A computed account of binder mutations against a nucleotidyltransferase domain

The target is a nucleotidyltransferase domain-containing protein from Chitinophagaceae.

Target sequence: MAPVVENNIEKIIEACKLMQVKSLHVFGSAARGNDFSSESDIDFLYSMEIDEQGLTKGNFDYFDLLWKLEEITGRKVDLVADKKIRNKYFAESIASDKVKVYEA

Starting binder: MSEEEYEREIKEYAERLKKMGFSEEQIETFIKISKDPRKALNLLIINGSDDEELMFELAELILKAQGRPEEAEEYKRGIRKYVKTLLQ

This is the structural model for those sequences.
């Protein structure tokens, strides 16, 4: 796991708790840590609970999570939902290298 | 923008969502939350919308109606990032 994630892990976990994120994983170079550079974006995989009206439970909001993670890490963030991913090669890559950051 | 004009525009937007396969319950919820641009856009995102322009239009409509048009670019940045993750 890249230092930018590890050094900020407690702030990232706190944000997930406040926004009622169900799970958060890092994937890609930030998860592997061996090909992550100062120029790399940080890839996160998130999940959330959805109610019977098709809304997230609690105060979860894609934009709040995206903007908060960018603020915490000082890096550009790509935020991917942990649901059906259309590109099977992308989905396989995530499954192979993802690392858990938080689970409610 | 007048309340009547906004209501007409948001209902027209909702009809487009219905044609795309959103359920009657989702449409009712969308209309109830439509004045909150984060919740309205989040509803499209969590239900797997991949139509960038549709989401741009929604952000602009809601923010303009609320006198906050300058915030649209930050929302569009987030929308672009979301759609980009679908194309990978």

Every structure and every effect described here is computed rather than measured, so each is a likely but unverified prediction.

The first mutant is G48A + Q88V. Binder G48 sits in a loop and only brushes target K83. Binder Q88, in the C-terminal tail, packs against target F90, and its backbone hydrogen-bonds to target N87. The G48A + Q88V mutant is predicted to be far less able to bind the target, so the starting design stays the template. The model gives no reliable placement for this pair, so there are no new contacts to interpret, and the two mutations cannot be told apart.

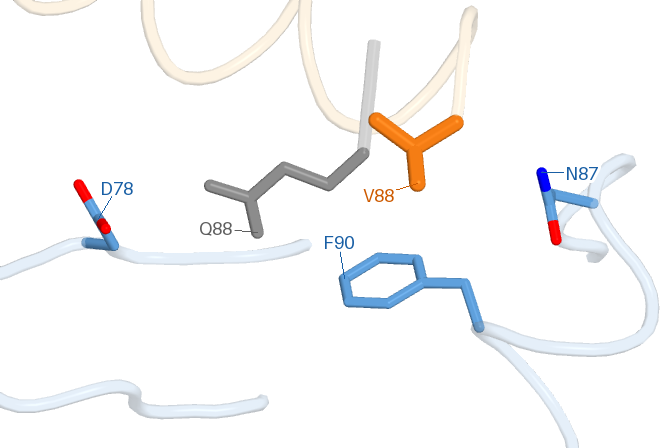
Close-up of Q88V with target residues D78, N87 and F90; the old side chain is gray, the new one orange and the target blue. In every panel, a dashed line is a polar contact in that particular model; the text goes by what most predictions agree on, which may be fewer bonds.

Next is G48D, at the same loop position, where glycine has no side chain to offer the nearby target K83. Given G48D, the model would expect improved binding, and this mutant becomes the template. D48 now forms a salt bridge with target K83. Elsewhere, binder E74 loses its hydrogen bond to target W67, and binder K81 loses its salt bridge with target E70. The likely reason for the gain is charge: an acidic side chain now faces a basic one.

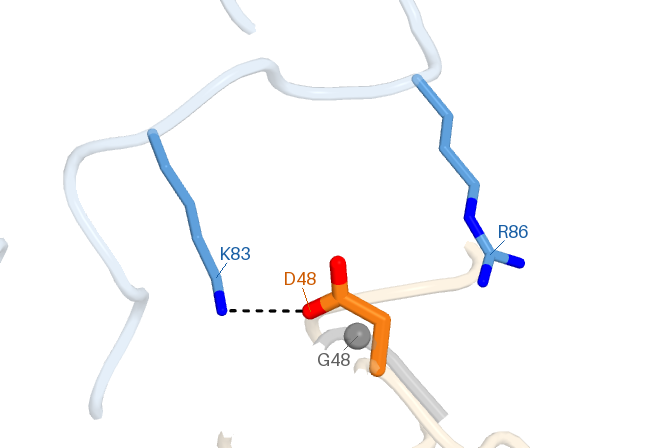
Close-up of G48D with target residues K83 and R86.

The N47Q + Y82F mutant changes one residue on helix 3 and one on helix 5. Binder N47 has no steady contact with the target, while binder Y82 packs on target Y62. Predicted affinity for the target: much worse, and the template stands. Again the model settles on no dependable arrangement, so the contacts explain nothing, and the drop cannot be assigned to either mutation.

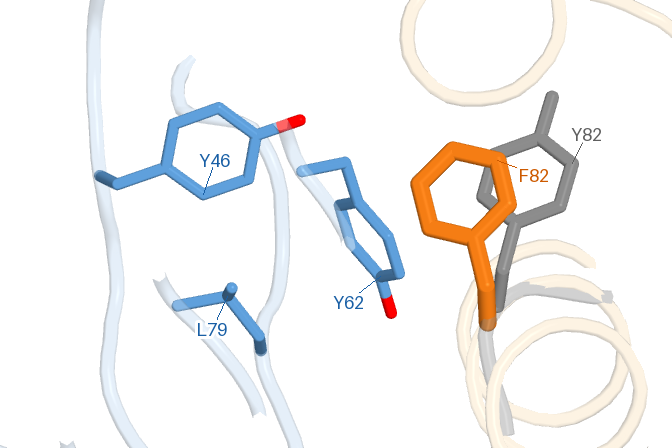
Close-up of Y82F, with the variant laid onto the earlier design's pose, near target residues Y46, Y62 and L79.

L87W falls near the end of helix 5, where binder L87 just grazes target R86. With L87W, the modelled complex seems more loosely bound, and the template is kept. The tryptophan touches target R86 no more than the leucine did. Its extra bulk may simply be hard to accommodate, but the contacts do not show why it costs anything.

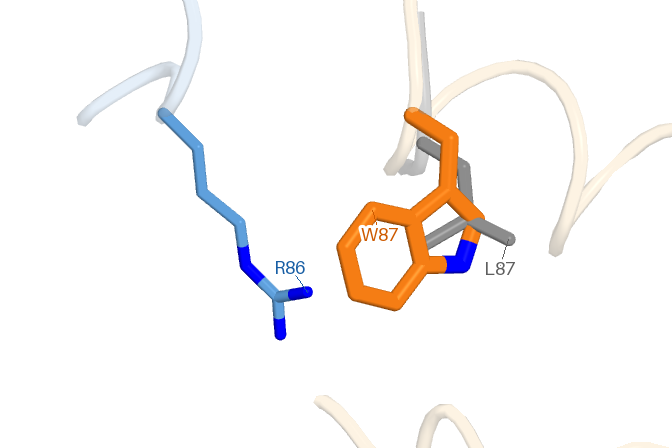
Close-up of L87W with target residue R86.

D48L + Y75M comes next. Binder D48 holds its salt bridge with target K83, and binder Y75, on helix 5, packs on target F63 and W67. This mutant is predicted to show far weaker binding than the template, which is retained. L48 has no steady partner, M75 keeps F63 but loses W67, and the whole binder shifts. Binder I46 also gives up its packing on target L55 and its backbone hydrogen bond to target K83. Losing a charge pair and an aromatic ring together plausibly explains the drop, though this mutant cannot say which matters more.

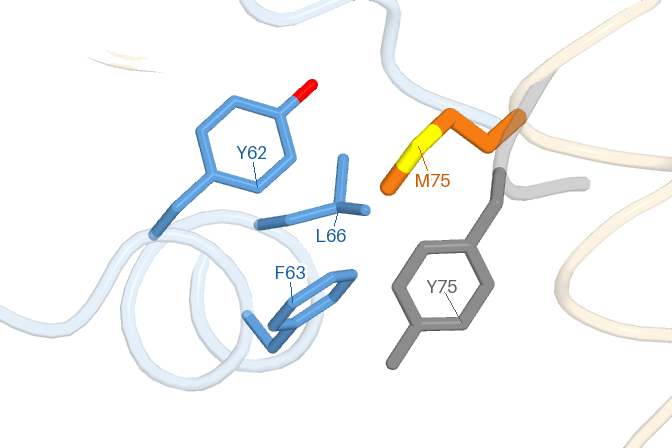
Close-up of Y75M, with the old binder laid onto the new pose, near target residues Y62, F63 and L66.

T85S trims one methyl group from helix 5, where binder T85 packs on target V80. T85S yields a binder that, compared to the template, is predicted to grip the target about as firmly, so the template does not change. S85 still packs on V80, and the small difference in size probably explains the small effect.

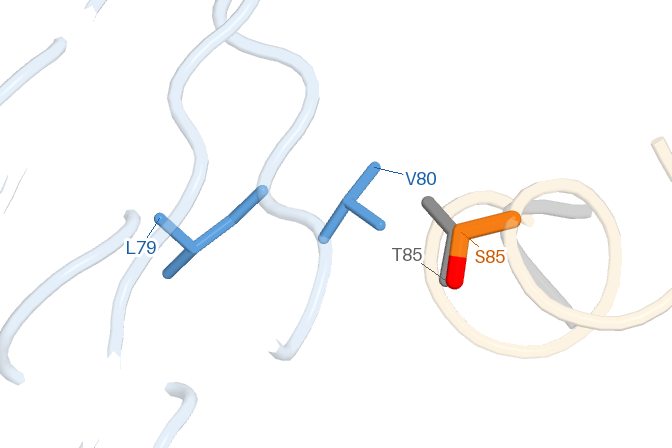
Close-up of T85S with target residues L79 and V80.

E74L + R77V replaces two charged residues on helix 5. Binder E74 packs on target W67, and binder R77 makes a salt bridge with target E70. The double mutant is predicted to be less able to bind the target, and the template carries on. L74 still packs on W67, but V77 has no steady contact, and binder K81 loses its salt bridge with target D78. The lost charge pairing is a reasonable suspect, although the two mutations were not separated.

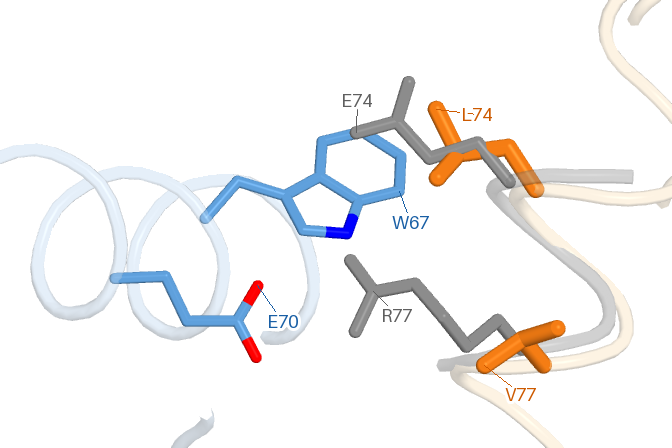
Close-up of E74L and R77V with target residues W67 and E70.

L87Q returns to the end of helix 5, where the leucine barely meets target R86. Given L87Q, the model would expect diminished binding, and the template remains. Q87 has no steady contact with the target. So little was touched before that the interface does not account for the loss; swapping a greasy side chain for a polar one may matter within the binder itself.

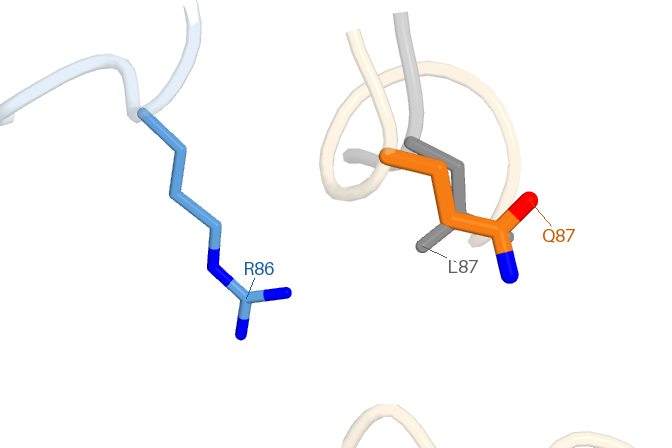
Close-up of L87Q with target residue R86.

L86D is one position earlier, and binder L86 likewise only skims target R86. Predicted affinity for the target: much worse, with the template unchanged. Yet D86 gains a salt bridge with target R86 and packs on target K84, while binder K81 picks up a salt bridge with target E70. Against that, binder D48 loses its salt bridge with target K83, and the backbone of binder Q88 loses its hydrogen bond to target N87. The new contacts evidently do not make up for the change, perhaps because a charge has replaced a hydrophobic side chain.

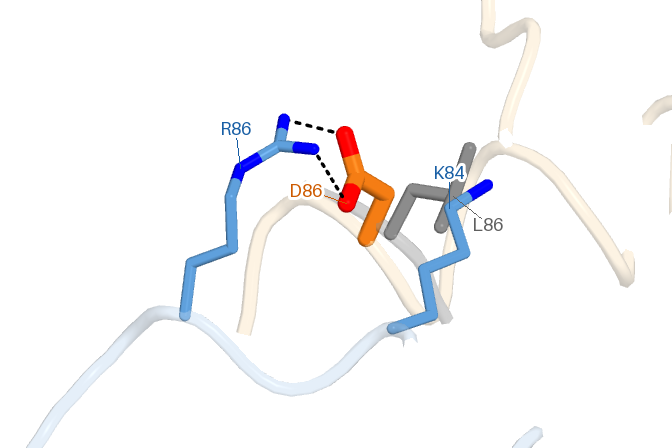
Close-up of L86D with target residues K84 and R86.

Y75L tests position 75 alone, with the tyrosine packed on target F63 and W67. With Y75L, the complex seems more loosely bound in the model, and the template holds. L75 keeps F63 but loses W67. Binder I33 and I46 both come away from target L55, although I46 finds target F60 and N47 hydrogen-bonds to the backbone of target G54. The simplest inference is that leucine, lacking an aromatic ring, is a poorer partner for this aromatic patch.

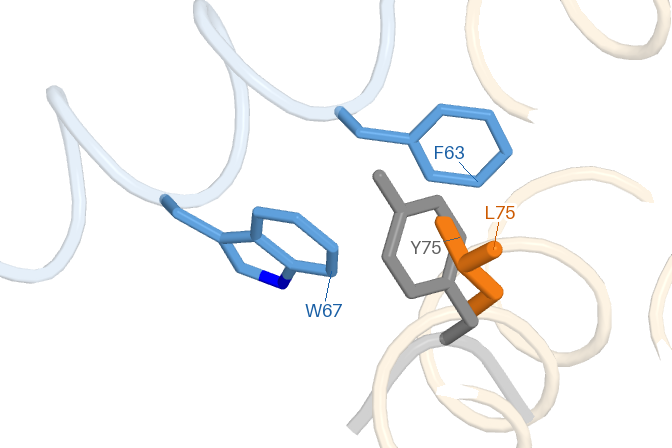
Close-up of Y75L with target residues F63 and W67.

R38M is on helix 3, where binder R38 packs on target D61 and makes salt bridges with target D61 and D64. The R38M mutant is predicted to show weaker binding than the template, which stays in place. M38 hardly reaches D61. An uncharged side chain cannot pair with two acids, which probably explains the loss.

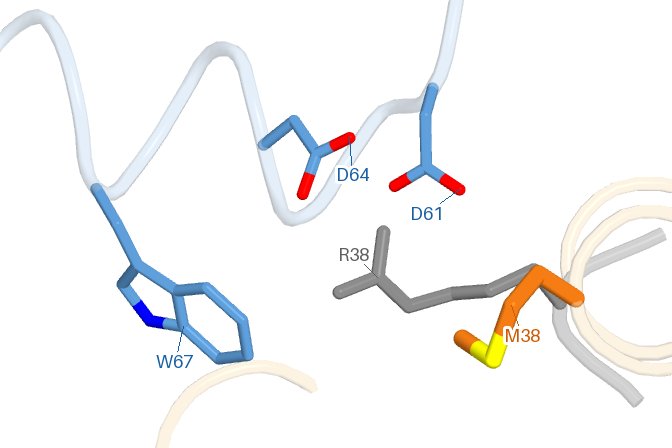
Close-up of R38M with target residues D61, D64 and W67.

D50A + R77G removes two charged side chains: binder D50 pairs with target R86, and binder R77 with target E70. D50A + R77G yields a binder that, compared to the template, is predicted to grip the target less firmly, so the template persists. Neither new residue has a steady contact. The salt bridge between binder D48 and target K83 disappears as well, and binder I33 and I46 leave target L55. Lost charge pairing fits the result, but the two mutations cannot be separated.

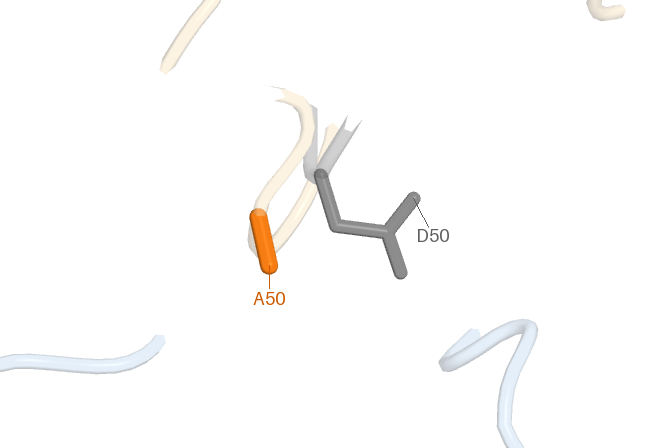
Close-up of D50A, with the old binder laid onto the new pose and no target residue close enough to be drawn.

E74R + K81R places two arginines on helix 5. Binder E74 packs on target W67. Binder K81 packs on target L66 and V77, pairs with target D78, and its side chain hydrogen-bonds to the backbone of V77. The double mutant is predicted to be better able to bind the target, and it becomes the template. R74 still packs on W67. R81 keeps D78 and the V77 backbone and adds a salt bridge with target D41, though it also lies close to the like-charged target K76. The second acidic partner is a likely source of the gain, but R74 may contribute too.

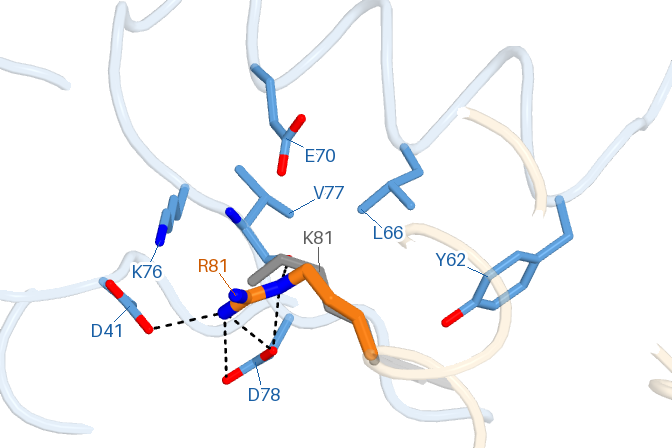
Close-up of K81R with target residues D41, Y62, L66, E70, K76, V77 and D78.

E25D + R81G + K84Q takes in helix 2 and helix 5. Binder E25 has no steady contact, R81 has the contacts just described, and binder K84 pairs with target D78. Given these three mutations, the model would expect diminished binding, and the template is kept. D25, G81 and Q84 all lack steady contacts. Losing two positive charges opposite target acids is the likely cause, without showing how much each one counts.

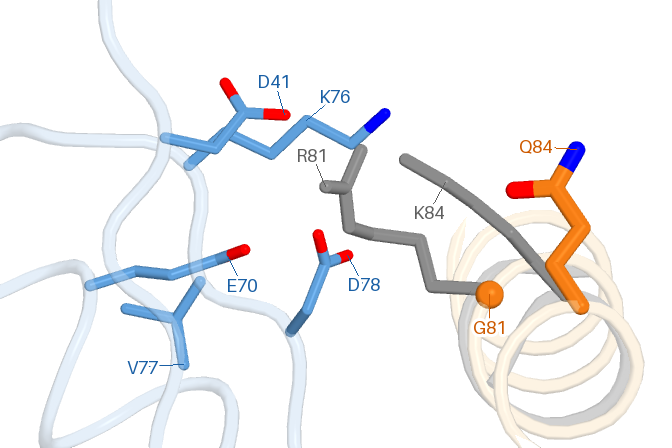
Close-up of R81G and K84Q with target residues D41, E70, K76, V77 and D78.

T29H + Y75L pairs a helix 2 mutation with one seen before. Binder T29 packs on target L55, and Y75 on target F63 and W67. Predicted affinity for the target: worse, so the template stays. The binder shifts, H29 has no steady contact, and L75 now packs on target Y62 instead. Binder K39 gains contacts with target L55 and T56, while I45 leaves F63. The missing aromatic ring at 75 may again be part of the cause, with T29H an open question.

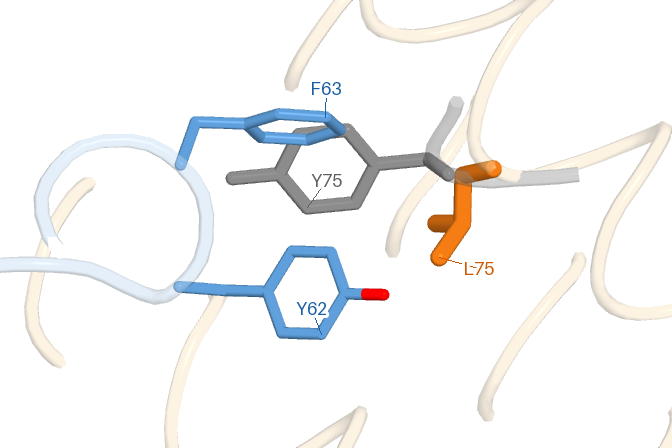
Close-up of Y75L, with the old binder laid onto the new pose, near target residues Y62 and F63.

D48L now appears alone. Binder D48 makes a salt bridge with target K83, and its backbone hydrogen-bonds to target R86. With D48L, the complex seems much more loosely bound in the model, and the template remains. L48 keeps neither contact, while R81 gains a salt bridge with target E70. Leucine has no charge to offer K83, which is probably central to the loss.

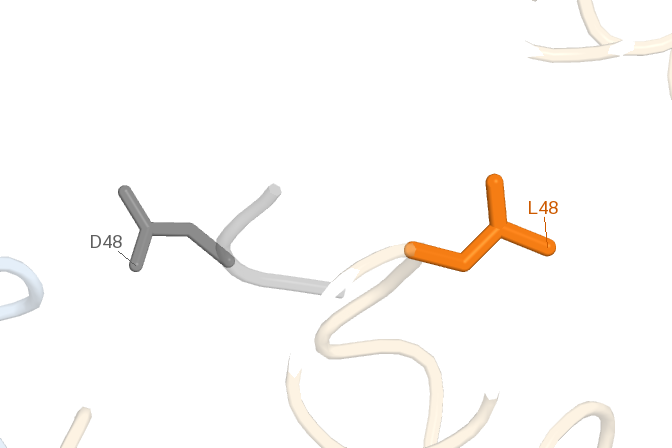
Close-up of D48L, with the old binder laid onto the new pose and no target residue close enough to be drawn.

L43Y + I46M + Y82F combines two helix 3 mutations with one on helix 5. Binder L43 lightly touches target G54 and L55. I46 packs on target M48, I50, L55 and T56, with a backbone hydrogen bond to target K83. Y82 packs on target Y62. This mutant is predicted to show stronger binding than the template, and it takes over that role. Y43 now packs on L55, M46 trades several contacts for T56 and F60 while keeping the backbone bond, and F82 stays on Y62. Binder R38 loses its salt bridge with target D64. The larger side chain at 43 may help, but the three mutations cannot be ranked.

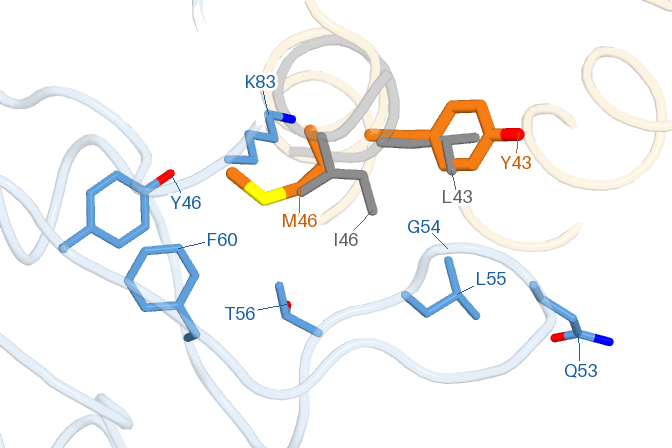
Close-up of L43Y and I46M with target residues Y46, Q53, G54, L55, T56, F60 and K83.

This last mutant is the best of the run, and its binding is predicted to be far stronger than the starting design's. It carries G48D, E74R, K81R, L43Y, I46M and Y82F.

Final binder: MSEEEYEREIKEYAERLKKMGFSEEQIETFIKISKDPRKALNYLIMNDSDDEELMFELAELILKAQGRPEEAERYKRGIRRFVKTLLQ

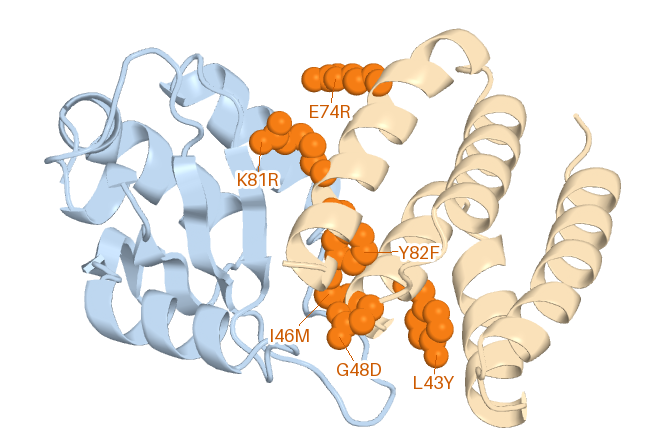
The whole final complex, with the target pale blue, the binder pale orange and the side chains that differ from the start shown as orange spheres.

For this target, the predictions favor a binder that matches charge at the edges and stays hydrophobic and aromatic in between. Position 48 wants an acid facing target K83: aspartate improves on glycine, and leucine alone is costly. Position 50 probably wants an acid too, for target R86. Position 81 favors a long basic side chain near target D41 and D78, with arginine apparently better than lysine, and basic residues at 38, 77 and 84 also look worth keeping, though only 38 was tested alone. Position 75 wants tyrosine against target F63 and W67, since leucine and methionine keep less of that contact. Positions 43 and 46 accept tyrosine and methionine around target L55, T56 and F60, and 82 accepts phenylalanine on target Y62, but this is shown only for the three together. Threonine or serine serves about equally at 85. What to avoid is stripping charges that face opposite charges, and replacing the leucines at 86 and 87: they hardly touch the target, yet every substitution tried there is predicted to weaken binding, even one that gains a salt bridge.